Client: The target is a DUF4468 domain-containing protein from Flavobacterium.

Target sequence: MKNLIPLCCFFLSISAFSQSSESMKVASKKFYEANYLMDFEGIVSLLHPETVKSIGKDLMLEKLDKYYGNDEYRLREQLETLPFQYGVIKKIEGKSFCVITFRNPLRYFFETKLTTETSAEKATWLKQITKSKDVTFEPKRNSFNVRRTTTYVAVIDETTNNEWKFFNLDDANQLASFQAIFSESIKKQLGL

Starting nanobody: QVQLQESGGGLVQAGGSLRLSCAASGNIYSIAYGGWYRQAPGKEREFVAGITLRGSTRYADSVKGRFTISRDNAKNTVYLQMNSLKPEDTAVYYCAVWAVNAVDRGNWYDYWGQGTQVTVSS

Computed backbone of the complex, before any changes:
């Protein structure tokens, strides 16, 4: 009897650790680091499996590349590590969710030299697409510093093989995937 | 540190071709973006071509269809193939890379070459 109790606690501890706050925080930092380093294979490995399945791996890699560099601009996360704000892990419809937010300093580089007029136009556009008032032009770098709130959603469900998988809601493709996979009820309960 | 070595410039007749190379050496973790820029006498430096980590390319309108940017990640090298050269392509060509340093992965850096002269005679 008493010898079986330690064994049962061990199995529960393994399952609880897999979905624990600590395992979620470790996975979240790995996901951010993959984005920061533009490790697109690493990002794809940590995306929700249905996102990768529905878009396709090769197309997803191409979309990530264009997210960070396209005909309009180049984008980077400016800091390797950041203080994250972790929400409470919620169980909804047999699935585990955690909303993670953080103030994310970004830099948008433009290749064509911006004038006073065109830099003001780009600043307005950046405020709209990032939903941030924190947009500052640096003429010498022909770039903008943008500080926005970034939102991740971490998920464990029947498709994730008991591992935390992610959505970066700043990326329109990942946001659309999250909205397509999960109900409005789930989104409301997460405060999204 | 990271250093850029440009090569392949020189004198060429109009209609000719040149291939520029930009080899990055030193403590490089990855090159996220490679670019070529040029500056003609009396003009500001202008964008010529850019290439992303996965090979998506972008060109200035004045060179589309004539110039091709490419990269070899194993060699940390960015190339510019310039075909159908015109006298107005005469400029100093600069390579720039946007890269993460292997020793200081906490920062992205812009690295620039010294420039290589391209002269196109009529």
């Amino acid at each position: 009897m008493k010898n079986l109790i330690p064994l049962c606690c061990f199995f529960l501890s393994i399952s609880a650790f897999s979905q624990s706050s600590e395992s979620m925080k470790v996975a979240s930092k790995k996901f951010y680091e993959a984005n920061y380093l533009m490790d697109f294979e690493g990002i794809v490995s940590l995306l929700h499996p249905e996102t990768v399945k529905s878009i396709g791996k090769d197309l997803m890699l191409e979309k990530l590349d264009k997210y960070y560099g396209n005909d309009e601009y180049r984008l980077r996360e400016q800091l390797e590590t950041l203080p994250f704000q972790y929400g409470v892990i919620k169980k909804i419809e047999g699935k585990s969710f955690c909303v993670i937010t953080f103030r994310n300093p970004l830099r948008y580089f433009f290749e064509t030299k911006l004038t006073t007029e065109t830099s003001a136009e780009k600043a307005t556009w950046l405020k709209q697409i990032t939903k941030s008032k924190d947009v500052t032009f640096e003429p010498k770098r022909n770039s903008f510093n943008v500080r926005r709130t970034t939102t991740y959603v971490a998920v464990i469900d029947e498709t994730t093989n008991n591992e935390w998988k992610f959505f970066n809601l700043d990326d329109a493709n990942q946001l659309a995937s999250f909205q397509a996979i999960f109900s409005e009820s789930i989104k409301k309960q997460l405060g999204l | 540190q990271v250093q850029l070595q440009e090569s392949g410039g020189g004198l060429v007749q109009a209609g000719g071709s040149l291939r520029l190379s930009c080899a990055a050496s030193g403590n490089i973790y990855s090159i996220a973006y490679g670019g070529w820029y040029r500056q003609a006498p009396g003009k500001e430096r202008e964008f010529v071509a850019g290439i992303t980590l996965r090979g998506s390319t972008r060109y200035a309108d004045s060179v589309k269809g004539r110039f091709t940017i490419s990269r070899d990640n194993a060699k940390n090298t960015v190339y510019l193939q310039m075909n159908s050269l015109k006298p107005e392509d005469t400029a100093v060509y600069y390579c720039a890379v946007w890269a993460v340093n292997a020793v200081d992965r906490g920062n992205w850096y812009d690295y620039w070459g010294q420039g290589t002269q391209v002269t196109v005679s009529s």

Consultant: All structures and outcomes here are computed predictions, not measurements.

Client: What does changing the binder's arginine 58 to lysine do?

Consultant: Predicted binding is stronger, and this mutant becomes the incumbent. In CDR2, lysine keeps arginine's packing against target Asp71 and the hydrogen bond to its backbone, but drops the contact with target Glu111. These contacts alone don't explain the gain.

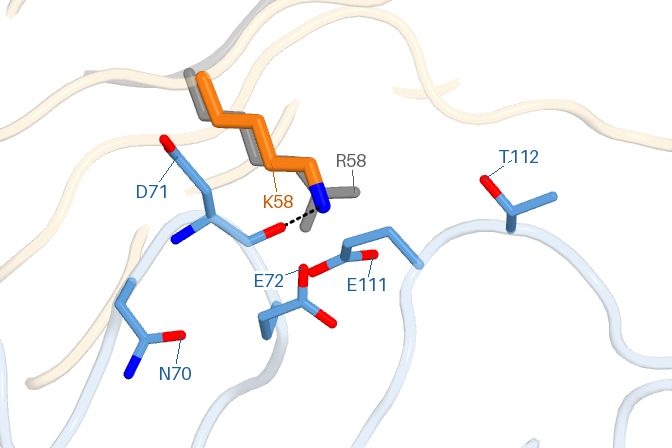
Arginine 58 to lysine, with the old side chain gray, the new one orange, and target residues, including Asp71 and Glu111, blue. Here and below, any dashes link polar atoms that lie close in one sampled model; a bond that most other predictions lack is treated as absent in the text.

Client: And leucine 53 to isoleucine?

Consultant: Computed binding is about level, so the incumbent stays. Both versions of this CDR2 residue lie against target Phe40 and hydrogen-bond through their backbone to target Asp65. Isoleucine also reaches target Met38, without evident benefit.

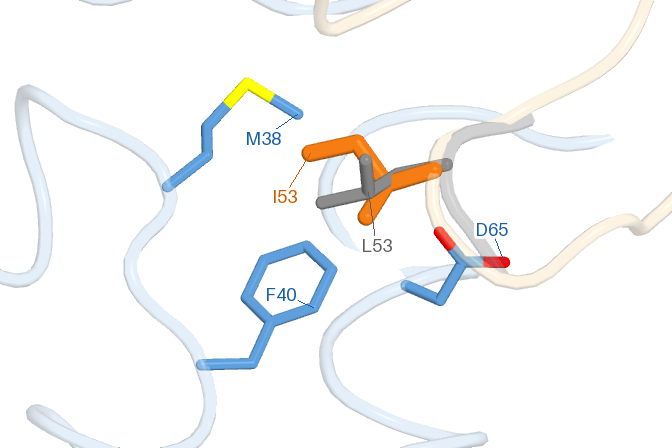
Leucine 53 to isoleucine, with target Met38, Phe40 and Asp65.

Client: What about glycine 106 to leucine with aspartate 110 to tyrosine?

Consultant: Predicted affinity decreases sharply. In the incumbent's CDR3, the Gly106 backbone hydrogen-bonds to target Tyr36, and Asp110 forms a salt bridge with target Arg141. The mutant cannot be placed reliably; added bulk, lost charge or both could be responsible.

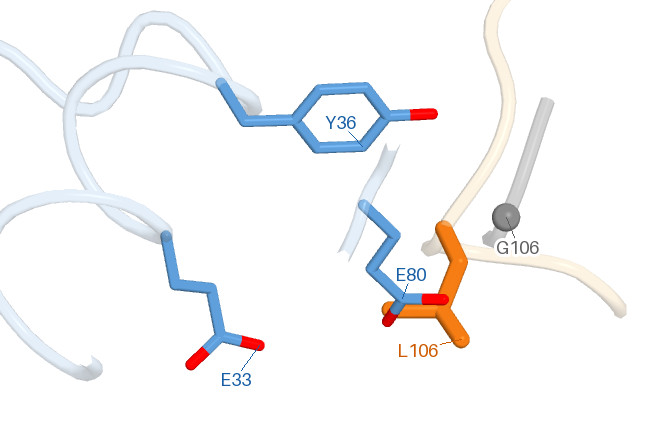
Glycine 106 to leucine, overlaid on the incumbent's pose near target Glu33, Tyr36 and Glu80.

Client: Suppose leucine 53 to isoleucine comes with aspartate 104 to asparagine?

Consultant: Computed binding goes up, and both substitutions carry forward. In CDR3, Asp104 has no steady partner, whereas Asn104 rests against target Arg76, hydrogen-bonds to Gln78 and pairs backbones with Leu79. The pose shifts, and binder Ile53 adds packing against target Asp65. Since isoleucine alone makes little difference, asparagine probably drives the gain, perhaps because its neutral amide lets the loop settle differently.

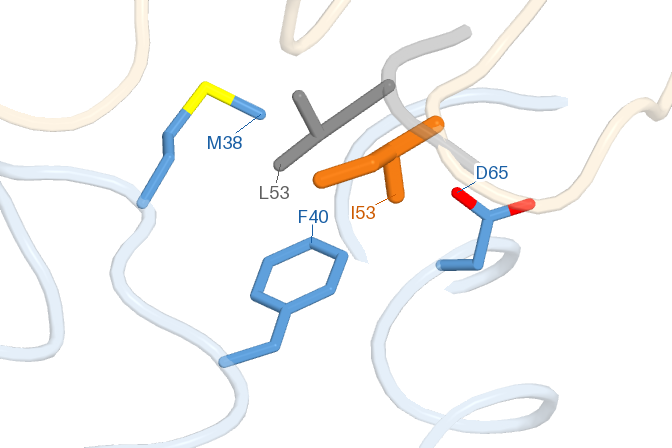
Leucine 53 to isoleucine, beside target Met38, Phe40 and Asp65.

Client: How about arginine 54 to valine and arginine 105 to lysine?

Consultant: By the model, this mutant is far less likely to bind. Arg54 in CDR2 forms salt bridges with target Asp58 and Glu62; valine cannot, and lies against target Asp39 in a shifted pose. Binder position 105 only grazes the target either way. The lost charge pairing is a plausible cause, though the substitutions aren't separated.

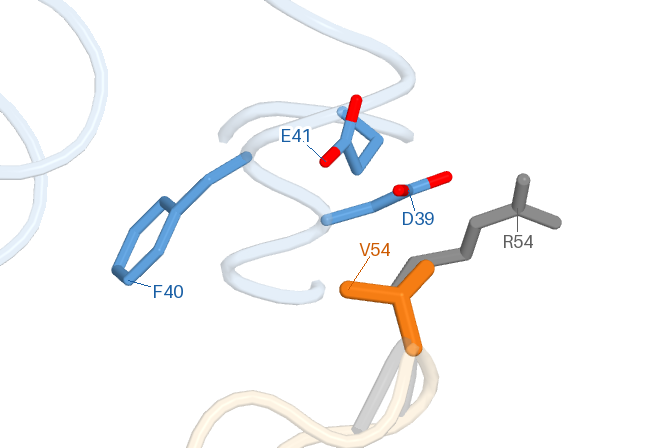
Arginine 54 to valine near target Asp39, Phe40 and Glu41, with the old binder overlaid on the new pose.

Client: What happens with tryptophan 108 to arginine?

Consultant: Predicted binding is much weaker. Trp108 in CDR3 nestles against target Phe109, Phe110, Glu111, Arg141 and Asn142, while the mutant has no dependable pose. Arginine likely misses the aromatic packing and brings positive charge to an arginine-rich surface.

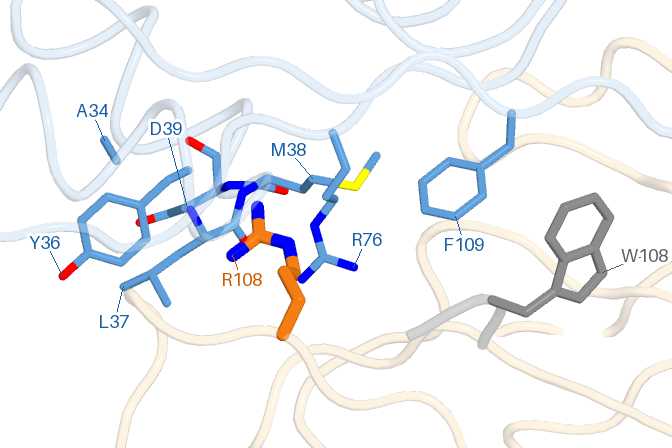
Tryptophan 108 to arginine, overlaid on the incumbent's pose near target Tyr36, Met38, Arg76 and Phe109.

Client: And asparagine 104 to aspartate with tryptophan 108 to tyrosine?

Consultant: Predicted affinity increases, making this the incumbent. Binder Tyr108 still sits against target Phe109, Phe110 and Arg141, and adds hydrogen bonds to Glu111 and the Phe110 backbone. The binder's restored Asp104 gives up asparagine's bonds and just brushes target Arg76. Only Tyr108 distinguishes this design from the earlier leucine 53 to isoleucine mutant, so it earns the credit, probably for combining a ring with a hydroxyl.

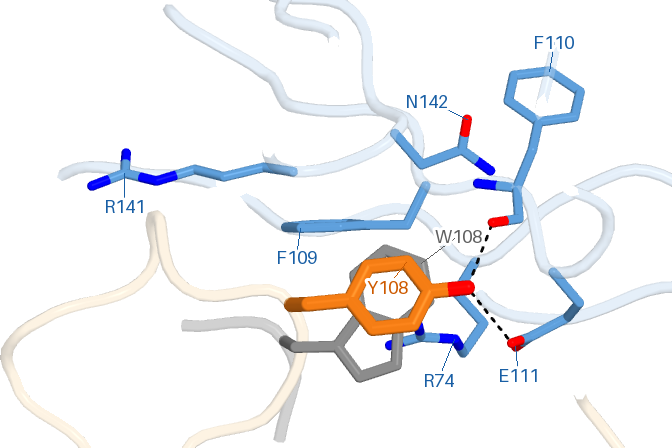
Tryptophan 108 to tyrosine, with target Phe109, Phe110, Glu111 and Arg141.

Client: What of arginine 54 to glycine plus aspartate 110 to glutamate?

Consultant: Computed binding goes down steeply. Binder Arg54 lies across target Phe40, Leu61 and Asp65, and binder Asp110 now pairs with target Arg76. Glycine removes a side chain and glutamate lengthens one, but without a trustworthy pose or separate mutants, neither can be singled out.

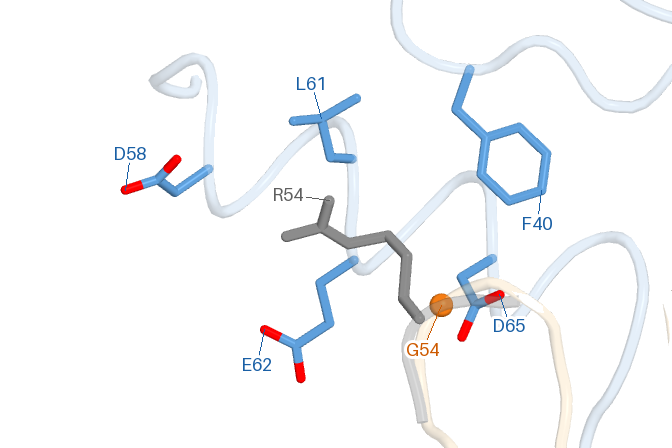
Arginine 54 to glycine, overlaid on the incumbent's pose near target Phe40, Leu61 and Asp65.

Client: Alanine 32 to arginine, together with isoleucine 53 to valine?

Consultant: The model makes binding much less likely. Ala32 in CDR1 skims target Met38, and binder Ile53 covers target Met38 and Phe40. The mutant's placement is uncertain; arginine may crowd this hydrophobic patch, or valine may cover too little of it.

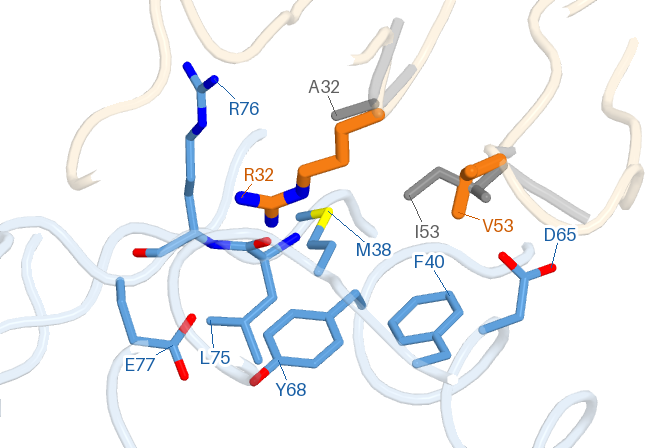
Isoleucine 53 to valine and alanine 32 to arginine, overlaid on the incumbent's pose near target Met38, Phe40 and Arg76.

Client: How does aspartate 104 to arginine fare with arginine 105 to alanine?

Consultant: There is a large decrease in predicted affinity. The incumbent's Arg105 in CDR3 packs against and hydrogen-bonds to target Tyr36 and Gln78, despite the like charge of target Arg76 nearby. The pose moves, and both new residues merely graze target Leu79. Losing that network may matter, as may reversing the charge at 104.

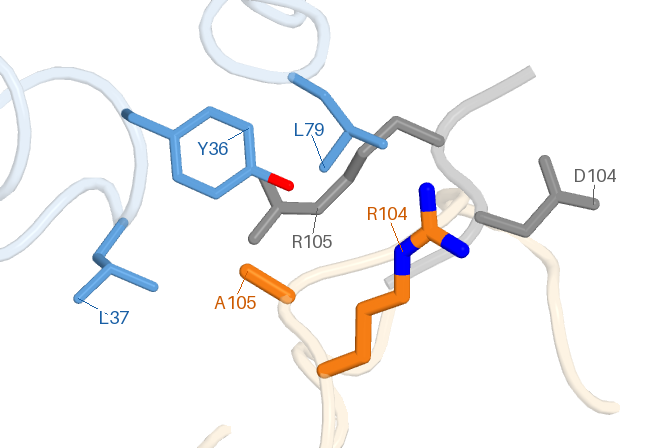
Arginine 105 to alanine and aspartate 104 to arginine near target Tyr36, Leu37 and Leu79, with the old binder overlaid on the new pose.

Client: And glycine 55 to serine with tyrosine 108 to arginine?

Consultant: Predicted binding is far weaker, and no reliable pose emerges. Gly55 in CDR2 hardly meets target Asp65, whereas binder Tyr108 supplies ring packing and hydrogen bonds. The result echoes the earlier arginine at 108, though serine may contribute.

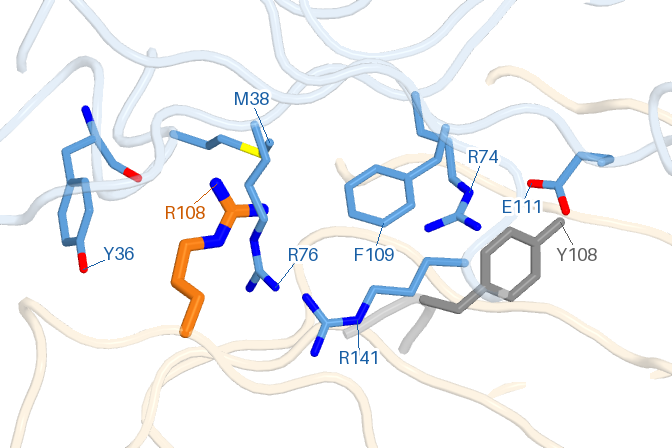
Tyrosine 108 to arginine, overlaid on the incumbent's pose near target Arg74, Phe109, Glu111 and Arg141.

Client: What does tryptophan 98 to aspartate do?

Consultant: Computed binding goes down. Trp98 in CDR3 spans target Met38, Arg74, Leu75, Arg76 and Phe109. Aspartate forms salt bridges with both arginines but loses Met38 and Leu75, and the pose shifts. Broad packing seems worth more here than matching charges.

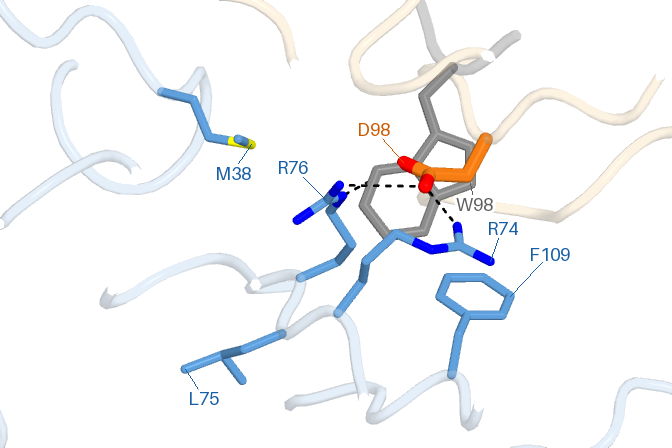
Tryptophan 98 to aspartate, with target Met38, Arg74, Leu75, Arg76 and Phe109.

Client: Asparagine 101 to tyrosine, plus tyrosine 109 to lysine?

Consultant: That pair is much less likely to bind, by the model. In CDR3, Asn101 lightly contacts target Leu37, while Tyr109 hydrogen-bonds to target Arg74 and Glu111. The mutant has no convincing placement. Lysine may be repelled by target Arg74, or the new ring may not fit.

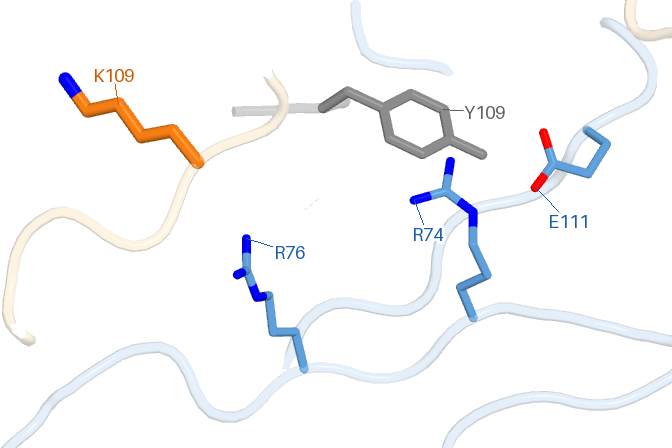
Tyrosine 109 to lysine, overlaid on the incumbent's pose near target Arg74, Arg76 and Glu111.

Client: What about tryptophan 98 to glutamine and arginine 105 to tyrosine?

Consultant: Predicted affinity decreases greatly. Binder Gln98 hydrogen-bonds to target Arg74 and Arg76 but loses Met38 and Leu75. Binder Tyr105 finds target Glu33, Leu37 and Leu79 while leaving Gln78. As the binder moves, its framework residues Tyr37 and Phe47 release target Glu111. The new contacts apparently don't repay the losses.

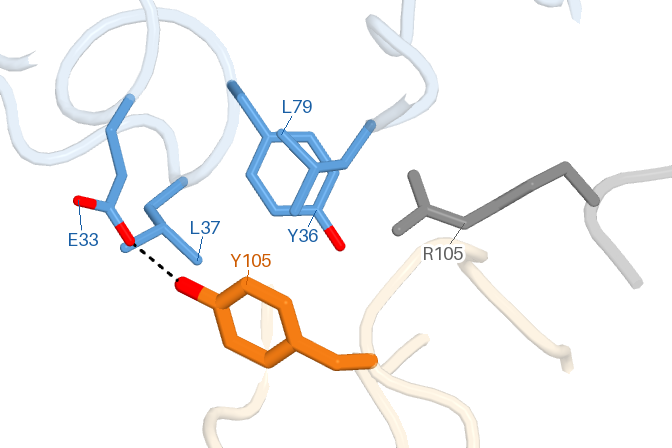
Arginine 105 to tyrosine near target Glu33, Tyr36, Leu37 and Leu79, with the old binder overlaid on the new pose.

Client: And tyrosine 33 to glutamate with glycine 55 to leucine?

Consultant: Computed binding goes down a long way. Tyr33 in CDR1 leans on target Arg74; glutamate keeps that contact and adds salt bridges to target Arg74 and Arg76. Binder Leu55 finds no steady partner, and in the altered pose binder Thr52 loses its hydrogen bond to target Asp65. Either substitution could cause the displacement.

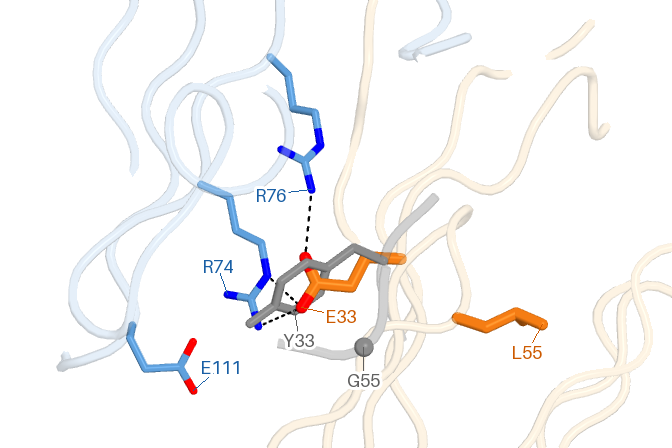
Tyrosine 33 to glutamate and glycine 55 to leucine, with target Arg74, Arg76 and Glu111.

Client: How about alanine 32 to tyrosine and threonine 52 to arginine?

Consultant: Binding is predicted to be much weaker. Thr52 in CDR2 fits against target Asp65 and Gly69, while binder Ala32 just reaches target Met38. Both replacements are far larger, so crowding is plausible, but the pose is too uncertain to show it.

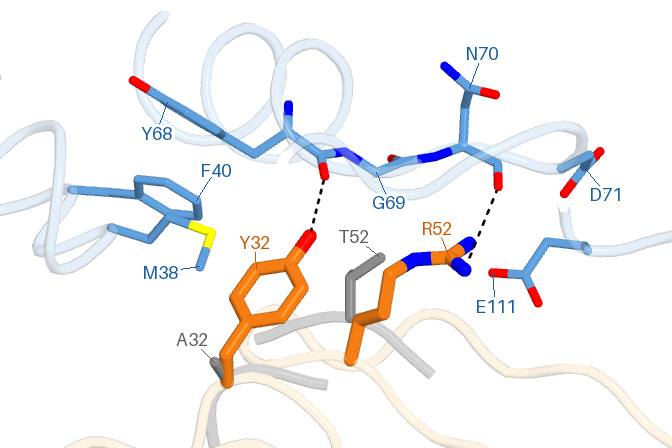
Threonine 52 to arginine and alanine 32 to tyrosine, with target Met38, Phe40, Gly69 and Asp71.

Client: What happens with asparagine 107 to arginine?

Consultant: Predicted affinity decreases sharply, leaving no credible pose. Asn107 in CDR3 only brushes target Phe109 and Arg141, so lost contacts explain little. A long, positive side chain near target Arg141 may be the trouble.

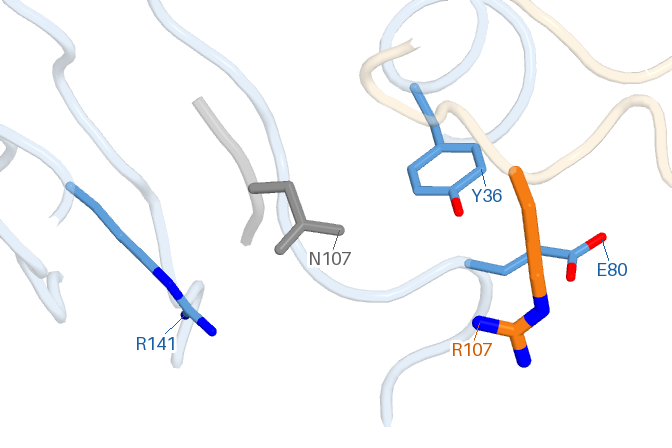
Asparagine 107 to arginine, overlaid on the incumbent's pose near target Tyr36, Glu80 and Arg141.

Client: And aspartate 104 to glutamate?

Consultant: Computed binding goes down heavily. Binder Asp104 scarcely meets target Arg76, and glutamate has no lasting contact, so the direct contacts don't explain it. The pose shifts, breaking hydrogen bonds from binder Ala99 to target Arg76 and from binder Arg105 to the target's Tyr36 backbone. The extra length may disturb the shape of CDR3.

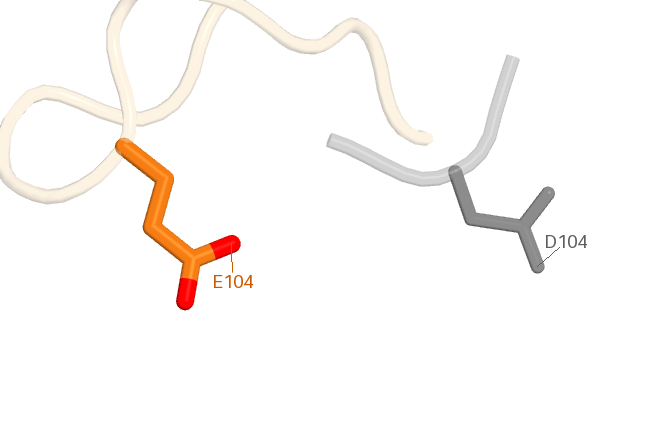
Aspartate 104 to glutamate, with the old binder overlaid on the new pose.

Client: Which design is best overall?

Consultant: The one carrying leucine 53 to isoleucine, arginine 58 to lysine and tryptophan 108 to tyrosine, with position 104 back at aspartate. Its predicted binding is far stronger than the starting nanobody's, and its interface is modelled with confidence.

Final sequence: QVQLQESGGGLVQAGGSLRLSCAASGNIYSIAYGGWYRQAPGKEREFVAGITIRGSTKYADSVKGRFTISRDNAKNTVYLQMNSLKPEDTAVYYCAVWAVNAVDRGNYYDYWGQGTQVTVSS

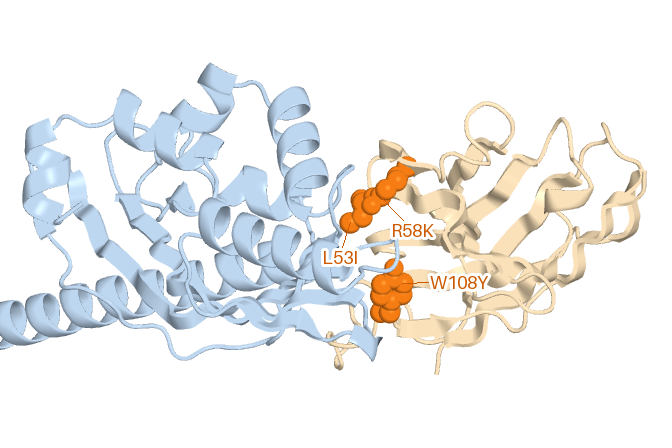
The final complex, with the target pale blue, the binder pale orange and side chains that differ from the start as orange spheres.

Client: So what does this target want from a binder?

Consultant: The predictions favor an aromatic CDR3: Trp98 spread over target Met38 and the Arg74 to Arg76 strand, Tyr108 packing and hydrogen-bonding along target Phe109 to Glu111, and Tyr109 bonding to target Arg74 and Glu111. Binder Arg105 holds target Tyr36 and Gln78, and binder Asp110 pairs with target Arg76.

In CDR2, they favor small, polar Thr52 and long Arg54 at the target helix bearing Asp65, isoleucine or leucine at 53 against target Phe40, and Lys58 beside target Asp71. Framework Tyr37 and Phe47 meet target Glu111, and framework Glu44 pairs with target Lys113. Support is firmest at binder positions 58, 98 and 108, since most others change only in pairs or not at all.

The predictions disfavor arginine at binder positions 107 and 108, and trading aromatic packing for salt bridges. Lightly contacting positions also need care: 104 accommodates aspartate or asparagine, yet glutamate, just one carbon longer, greatly weakens predicted binding.